# Designing a minibinder for ribosomal protein uL23

The target is bacterial uL23, a protein of the large ribosomal subunit.

Target sequence: MITPVFTEKSLKLAKEGKYTFWVNVKQDKMSLKALIAKLFGVHVIDIKTVTTSGETKKNNRGVKVTTLRGKKAIVTLKEGEKIDLFEENKK

Starting binder, 90 residues: SEEEEGKRAARRIMVLLADVMEASEEGDKERARRTMARVIEIAREYRPKMDPELRRMVRDNIRSKMKFMRAYGVEVPQSMVDFLRNFLSQ

Predicted starting complex, target first:
């Protein structure tokens, strides 16, 4: 499974050609590389992963909640390639 | 092409599932359920244009976010669960 991360930090990274996704904790880099290439028609040159335990944050009512966490993958594409999902706001 | 339509639908579903996560974390149960309903509509409509690998990715992604909804106390209608059970079958 794969879901884009849309935060201020991830959108800034997208301007640098680095795209952030939530992925399955058991997802290996080779299979993730192939999935992204198939789904978006791009060449992945690097993947960095961060496996995290749940983070505590406050919801919009100020109540502390522990977020369910998977693994984040920061994907770097071949020069000149991009993933349009992170640029949708220009419309 | 049908293949490209299926991929675009899968990408739309990914974006909507990110909103399902956000709505669930914020306690906005109606938005979470409404957005998941939209995901199911797109998945149903575009399933025929997805190859087996893409269907598996979509199914697994939706299932993961239904578990996410439940973890935040958001009920998932049984009809959506039933749809997902049959998503990979012909």
């Amino acid at each position: 499974m794969i879901t884009p991360v849309f935060t201020e930090k991830s959108l800034k990274l997208a301007k640098e050609g680095k795209y952030t996704f939530w992925v399955n904790v058991k997802q290996d880099k080779m299979s993730l590389k192939a999935l992204i290439a198939k789904l978006f028609g791009v060449h992945v040159i690097d993947i960095k992963t961060v496996t995290t335990s749940g983070e505590t944050k406050k919801n919009n009512r100020g109540v502390k909640v522990t977020t369910l966490r998977g693994k984040k993958a920061i994907v770097t594409l071949k020069e000149g390639e991009k993933i349009d999902l992170f640029e949708e706001n220009k419309k | 092409s049908e293949e490209e339509e299926g991929k675009r639908a899968a990408r739309r579903i990914m974006v909507l599932l990110a909103d399902v996560m956000e709505a669930s974390e914020e306690g906005d149960k109606e938005r979470a359920r409404r957005t998941m309903a939209r995901v199911i509509e797109i998945a149903r409509e575009y399933r025929p244009k997805m190859d087996p690998e893409l269907r598996r990715m979509v199914r697994d992604n939706i299932r993961s976010k239904m578990k996410f909804m439940r973890a935040y106390g958001v009920e998932v209608p049984q009809s959506m669960v039933d749809f997902l059970r049959n998503f990979l079958s012909q």

The site on the target includes a hydrophobic patch (Ile2, Pro4, Phe6, Phe21, Leu35, Leu39, Phe40 and Leu85), the charged Lys38, Trp22, and a stretch of strand and loop from Asn59 to Leu68. The binder meets it mainly with helices 1 and 3.

All structures and binding outcomes here are computational estimates, and none has been measured. Each design edits the incumbent, the best binder so far. Residues belong to the binder unless marked as the target's.

## 1. Glu26 to Leu, Phe68 to Tyr

Glu26, on helix 1, grazes target Asn59 and Asn60, while Phe68, on helix 3, rests against target Leu68. By the model, this design is about as likely to bind as the start, which remains the incumbent.

Tyr68 keeps the same contact. Leu26 forms a backbone-to-backbone hydrogen bond with target Asn60, with no evident benefit.

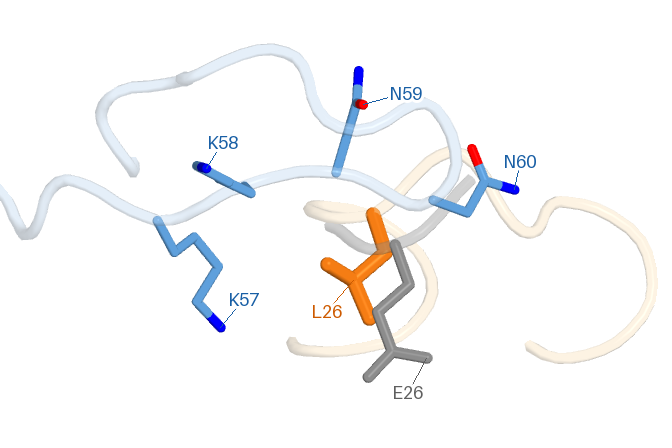
Glu26 to Leu near target Asn59 and Asn60, with the old side chain gray, the new one orange and target residues blue. Each close-up shows one of several predicted models, with close polar atoms joined by dashes; a bond that most other predictions lack is treated as absent in the text.

## 2. Glu25 to Arg

Glu25, on helix 1, makes only glancing contact with target Lys57 and Asn59. The modelled likelihood of binding hardly changes, so the incumbent stays.

Arg25 reaches target Trp22. Arginine often pairs well with aromatic rings, but this contact seems to add little.

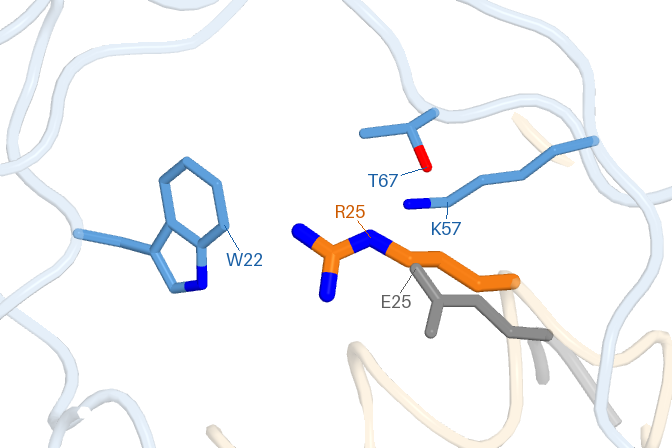
Glu25 to Arg, with target Trp22, Lys57 and Thr67.

## 3. Val15 to Glu, Phe68 to Ile

Val15, on helix 1, sits against target Phe6 and Leu85, and Phe68 against target Leu68. The model finds binding about equally likely, and neither edit is kept.

Glu15 retains only target Leu85, and Ile68 has no steady partner. Meanwhile Glu25 meets target Val65, and Glu26 gains a hydrogen bond to target Asn59 and a salt bridge to target Arg61. These gains may offset the lost hydrophobic contacts.

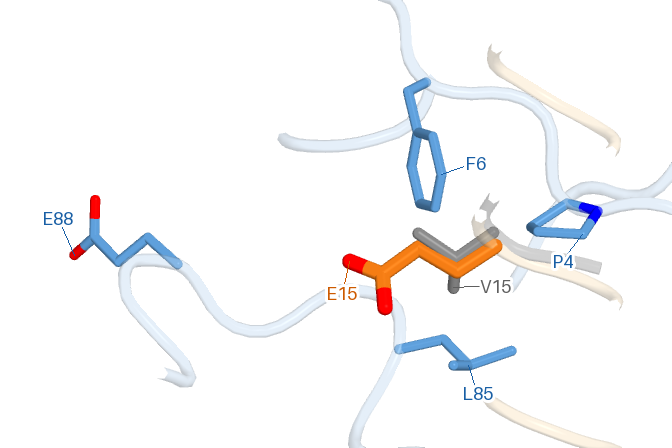
Val15 to Glu, with target Pro4, Phe6 and Leu85.

## 4. Ala18 to Lys

Ala18, on helix 1, lies against target Phe6. By the model, the design is far less likely to bind, and Ala18 stays.

The binder cannot be placed reliably on the target, so there are no new contacts to interpret. A long, charged side chain probably does not fit where a methyl group meets an aromatic ring.

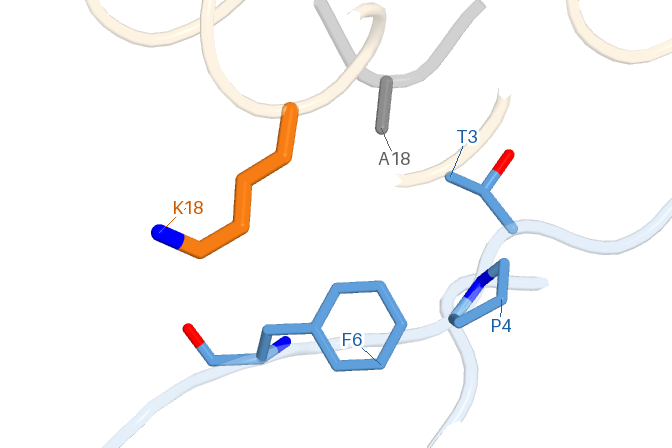
Ala18 to Lys, with target Thr3, Pro4 and Phe6.

## 5. Met21 to Gln, Asn61 to Ser

Met21, on helix 1, touches target Trp22. Asn61, on helix 3, touches target Met1 and hydrogen-bonds to target Thr3 and the backbone of target Ile2. The model rates this design more likely to bind, and it becomes the incumbent.

Gln21 and Ser61 keep those contacts except the bond to target Thr3, which Lys65 also loses. Leu17, Ala18 and Glu25 now meet target Thr3, Pro4 and Val65, respectively. The smaller serine may let helix 1 settle closer, but neither edit is tested alone.

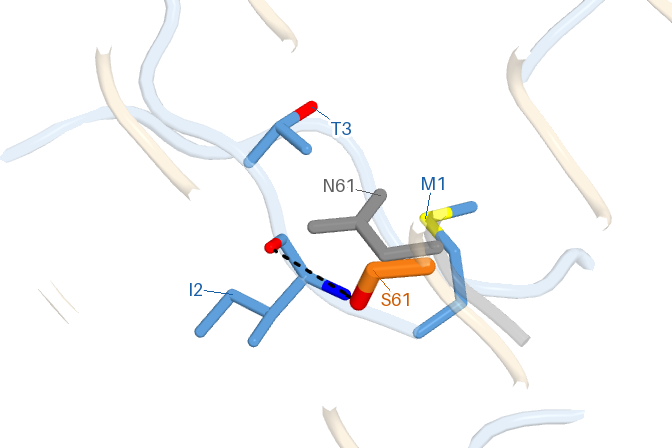
Asn61 to Ser, with target Met1, Ile2 and Thr3.

## 6. Glu26 to Val, Asp60 to Tyr

In the incumbent, Glu26 hydrogen-bonds to target Asn59, pairs with target Arg61 and touches target Val63. Asp60, on helix 3, contacts target Met1. Binding is less likely by the model, and both edits are dropped.

Tyr60 still meets target Met1, but Val26 has no lasting contact, and Glu25 and Tyr72 lose target Val65 and Leu68, respectively. Valine's lack of charge and polarity may be the cost, though Tyr60 could contribute.

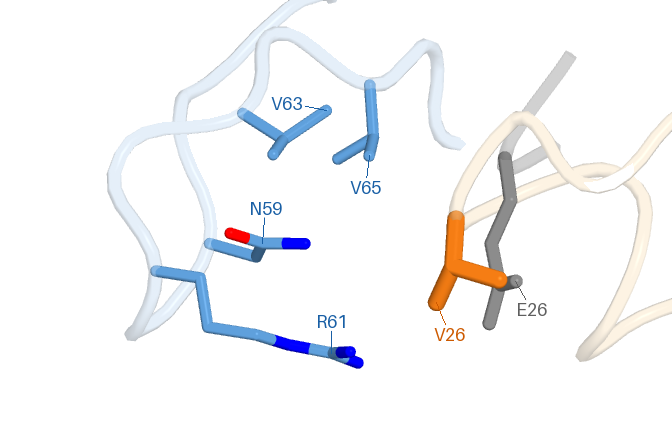
Glu26 to Val, with target Asn59, Arg61 and Val63.

## 7. Arg31 to Val, Lys65 to Val

Arg31, on helix 2, sits near the like charge of target Arg61, and Lys65, on helix 3, lies against target Thr3. The model makes this design less likely to bind, so the incumbent holds.

Val31 removes the like-charge pairing, but Val65 scarcely reaches target Thr3, and Glu26 loses its hydrogen bond and salt bridge. A new bond from Gln21 to target Thr3 apparently does not compensate. Valine's low helix propensity may also matter.

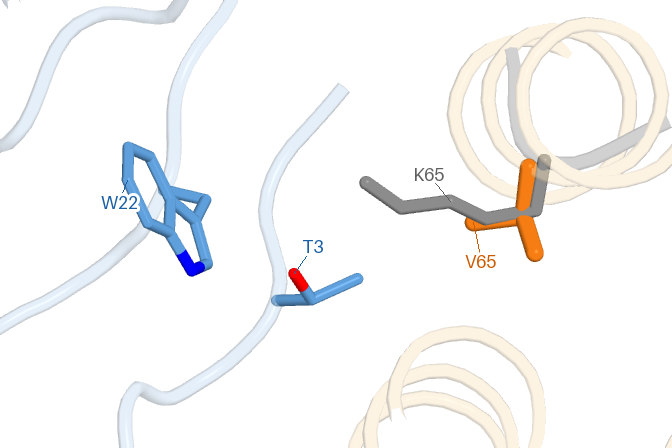
Lys65 to Val, with target Thr3 and Trp22.

## 8. Ser61 to Phe, Phe68 to Val

Ser61 touches target Met1 and bonds to the backbone of target Ile2, while Phe68 contacts target Leu68. This design is far less likely to bind, by the model, and is set aside.

Phe61 contacts target Met1, Ile2, Leu35 and Leu39 but gives up the hydrogen bond, and Val68 has no steady partner. Lys7, Arg11 and Met14 each lose a contact, suggesting that the bulky ring disturbs the seating of helix 1. The share due to Val68 is unknown.

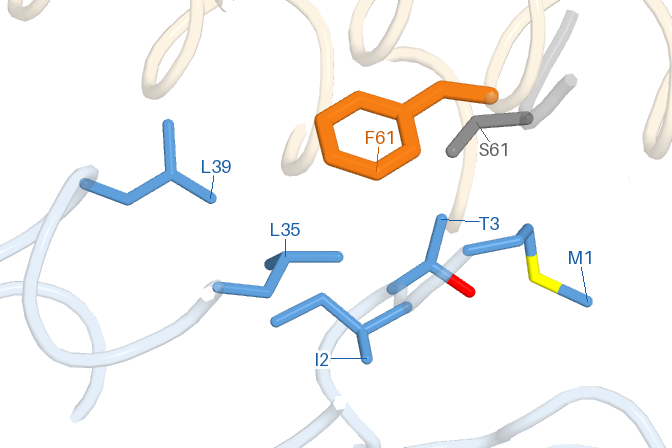
Ser61 to Phe, with target Met1, Ile2, Leu35 and Leu39.

## 9. Met14 to Trp, Glu26 to Thr

Met14, on helix 1, nestles among target Ile2, Pro4, Phe21, Leu39 and Phe40. Glu26 engages target Asn59, Arg61 and Val63. The model judges binding much less likely, and the incumbent stands.

The binder shifts: Trp14 lies on target Pro4, Phe6 and Leu85, and Lys7 and Arg11 trade their bonds to the backbone of target Lys38 and Leu39 for target Asp84. Thr26 makes no stable contact. Tryptophan is probably too large for methionine's pocket, although the two edits are not separated.

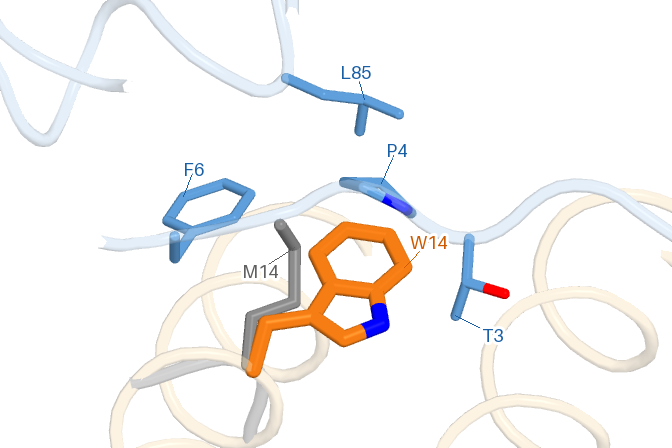
Met14 to Trp, with the old binder overlaid on the new pose beside target Pro4, Phe6 and Leu85.

## 10. Tyr72 to Asn

Tyr72, on helix 3, hydrogen-bonds to the backbone of target Thr66 and touches target Leu68. By the model, the design is more likely to bind, and Asn72 is carried forward.

Asn72 keeps the bond and lies against target Val65 and Thr66. Ala71 gains target Thr66 and Leu68, and Lys65 regains its bond to target Thr3. The shorter side chain probably draws helix 3 toward the strand, outweighing the loss of Glu26's hydrogen bond and salt bridge.

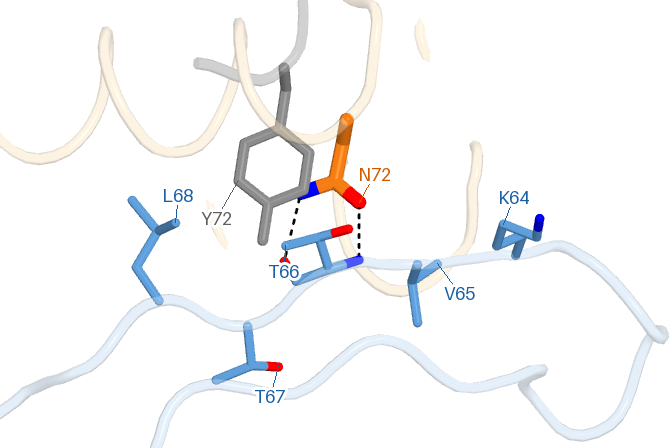
Tyr72 to Asn, with target Val65, Thr66 and Leu68.

## 11. Asp51 to Glu, Asn72 to Glu

Asp51, in a loop, forms a salt bridge with target Lys38, and Asn72 holds target Val65 and Thr66. Binding becomes far less likely in the model, so neither edit is kept.

Glu51 preserves the bridge, whereas Glu72 only brushes target Lys57 and Thr67, and Ala71 leaves target Thr66. Position 72 is the likelier cause: the backbone bond is gone, perhaps because glutamate's side chain cannot donate a hydrogen bond.

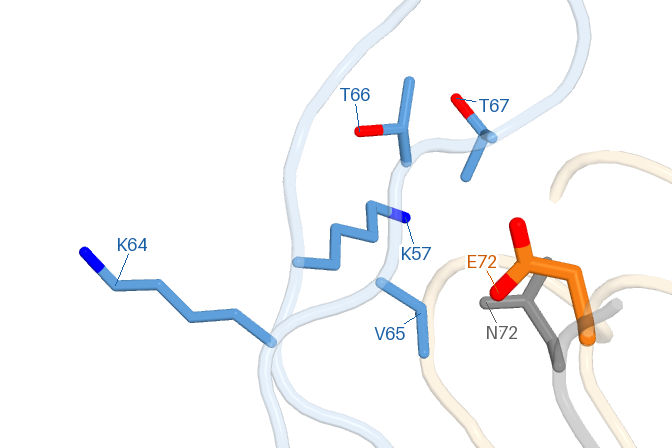
Asn72 to Glu, with target Lys57, Val65, Thr66 and Thr67.

## 12. Asp28 to Gly

Asp28 lies in a loop with no regular target contact. The design is about as likely to bind, by the model, and the incumbent is unchanged.

Gly28 also stays clear of the target, which probably explains the indifference.

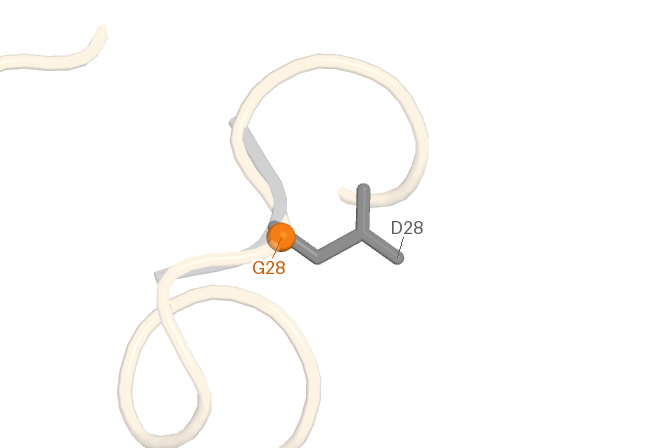
Asp28 to Gly, with no target residue near enough to draw.

## 13. Phe68 to Leu, Asn72 to Arg

Phe68 now rests on target Thr67 and Leu68, and Asn72 on target Val65 and Thr66. The model finds this pair less likely to bind, and it is dropped.

Arg72 keeps the bond to the backbone of target Thr66 but not the close packing, and binder Leu68 and Ala71 lose their hold. The long arginine may keep the helix away from the strand, suggesting that the bond alone is not enough.

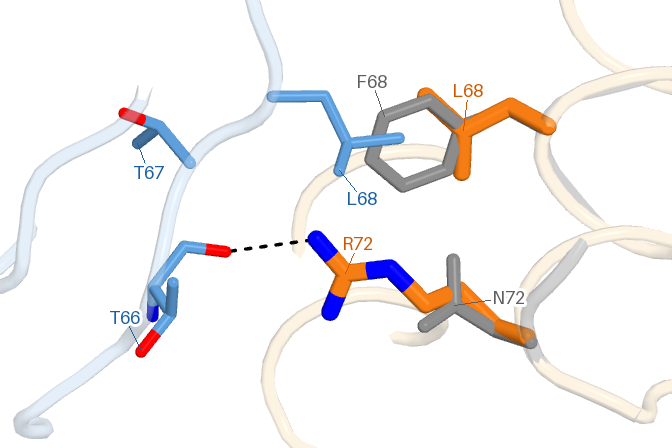
Asn72 to Arg and Phe68 to Leu, with the old binder overlaid on the new pose beside target Thr66, Thr67 and Leu68.

## 14. Gln21 to Ile, Asp60 to Met

Gln21 only skims target Trp22 in this incumbent, and Asp60 touches target Met1. By the model, binding is far less likely, and the incumbent remains.

Ile21 grazes target Thr3 and Trp22, and Met60 reaches target Met1 and Asn24. Val15, Leu17 and Ala18 lose target Phe6, Thr3 and Pro4, respectively. Helix 1 appears to loosen, but the contacts do not reveal which edit is responsible.

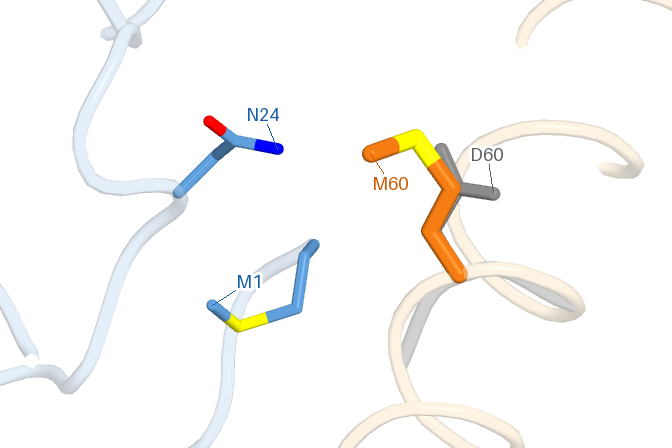
Asp60 to Met, with target Met1 and Asn24.

## 15. Lys7 to Leu, Phe68 to Leu

Lys7, on helix 1, lies against target Lys38 and bonds to its backbone. Phe68 contacts target Thr67 and Leu68. The design is more likely to bind, by the model, and becomes the incumbent.

Leu7 only grazes target Lys38 and Leu39. Binder Leu68 and Lys67 both meet target Leu68, while Gln21 settles on target Trp22 and Glu25 on target Thr67. Removing a positive charge beside target Lys38 may help, as may a smaller residue at 68. Leu68 also appears in design 13, so its effect may depend on its partners, or the gain may come from Leu7.

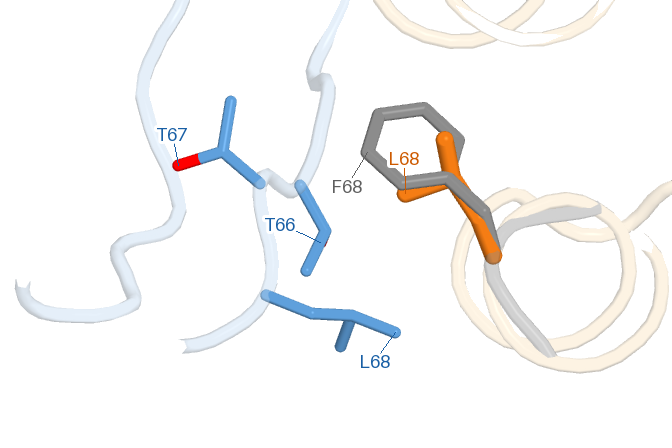
Phe68 to Leu, with target Thr66, Thr67 and Leu68.

## 16. Ser24 to Tyr, Asn72 to Met

Ser24, on helix 1, lightly touches target Val65. Asn72 lies against target Thr66 and bonds to its backbone. The model rates binding far less likely, and both edits are discarded.

Tyr24 now contacts target Val65 and Thr66 and bonds to the latter's backbone, but Met72, Lys67 and Ala71 lose their partners. A bond from helix 1 apparently cannot replace the one anchoring helix 3, though Tyr24 may also crowd the site.

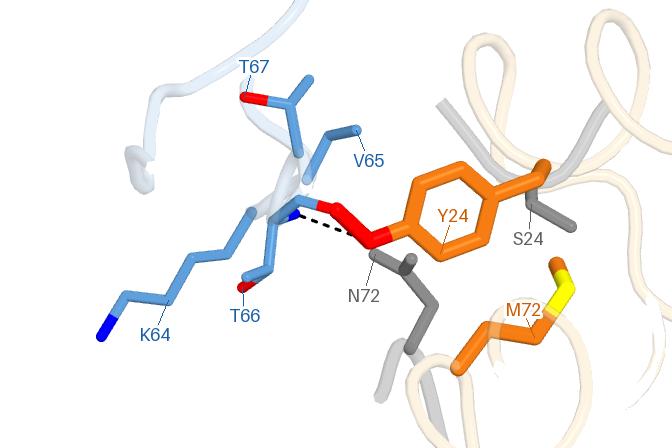
Ser24 to Tyr and Asn72 to Met, with target Val65 and Thr66.

## 17. Met14 to Tyr, Ser24 to Trp

Met14 occupies the pocket of target Ile2, Pro4, Phe21, Leu39 and Phe40, and Ser24 skims target Val65. This design is much less likely to bind, by the model, so the incumbent holds.

Tyr14 keeps only target Pro4, Trp24 merely brushes target Val63 and Val65, and Leu17, Gln21 and Glu25 lose contacts. As in design 9, an aromatic ring seems not to fit the pocket, though Trp24 may add to the harm.

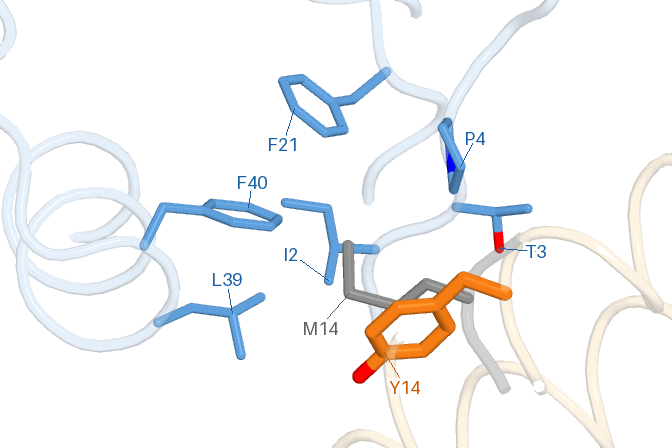
Met14 to Tyr, with target Ile2, Pro4, Phe21, Leu39 and Phe40.

## 18. Met14 to Ala, Gln21 to Glu

Met14 sits in the same hydrophobic pocket, and Gln21 rests on target Trp22. The model finds the design about equally likely to bind, and the incumbent stays.

Ala14 scarcely reaches target Ile2, Thr3 and Pro4. Glu21 adds a hydrogen bond to target Trp22, and Leu7 and Arg11 settle against target Lys38 and Leu39, respectively. These gains may mask a cost, but underfilling the pocket seems better tolerated than overfilling it.

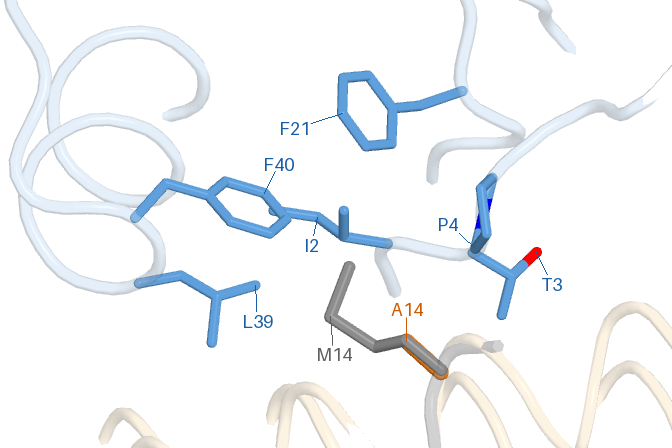
Met14 to Ala, with target Ile2, Pro4, Phe21, Leu39 and Phe40.

## The best design

Design 15 is the best overall and, by the model, far more likely to bind than the start. It carries Lys7 to Leu, Met21 to Gln, Asn61 to Ser, Phe68 to Leu and Tyr72 to Asn.

Final sequence: SEEEEGLRAARRIMVLLADVQEASEEGDKERARRTMARVIEIAREYRPKMDPELRRMVRDSIRSKMKLMRANGVEVPQSMVDFLRNFLSQ

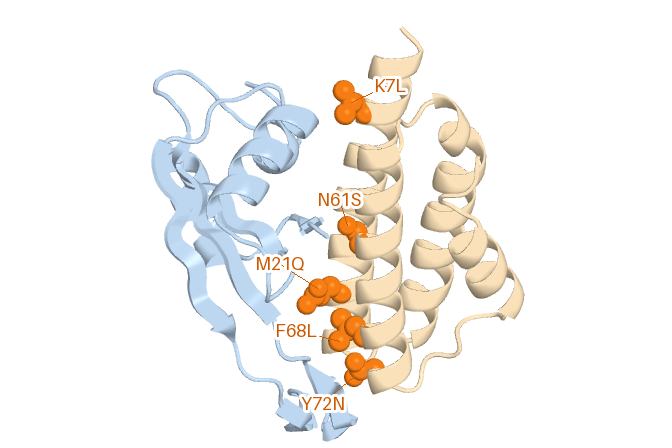
The final complex, with the target pale blue, the binder pale orange and side chains that differ from the start as orange spheres.

## What this target wants

On helix 1, the predictions favor modest nonpolar side chains against the target's hydrophobic patch: Met14 in the pocket, with Val15 and a small Ala18 on target Phe6. Position 15 appears more tolerant than 18. Gln or Glu at 21 suits target Trp22.

On helix 3, they favor short polar residues that bond to the target's backbone: Ser61 to target Ile2 and Asn72 to target Thr66. Only Asn72 is shown to help on its own. Position 68 need not be aromatic. Arg11 bonds to the backbone of target Leu39, Met57 covers target Ile2, Leu35 and Leu39, and Asp51 and Glu53 pair with target Lys38, though no design isolates the value of these contacts.

The predictions disfavor Lys at 18 and, on the evidence of paired edits, aromatic rings at 14 or 61 and long side chains at 72. Bulky residues at 24 and 60 also appear only in designs that fare worse. Overall, the model favors side chains that let both helices sit close to the target over those that gain a local contact at their neighbors' expense.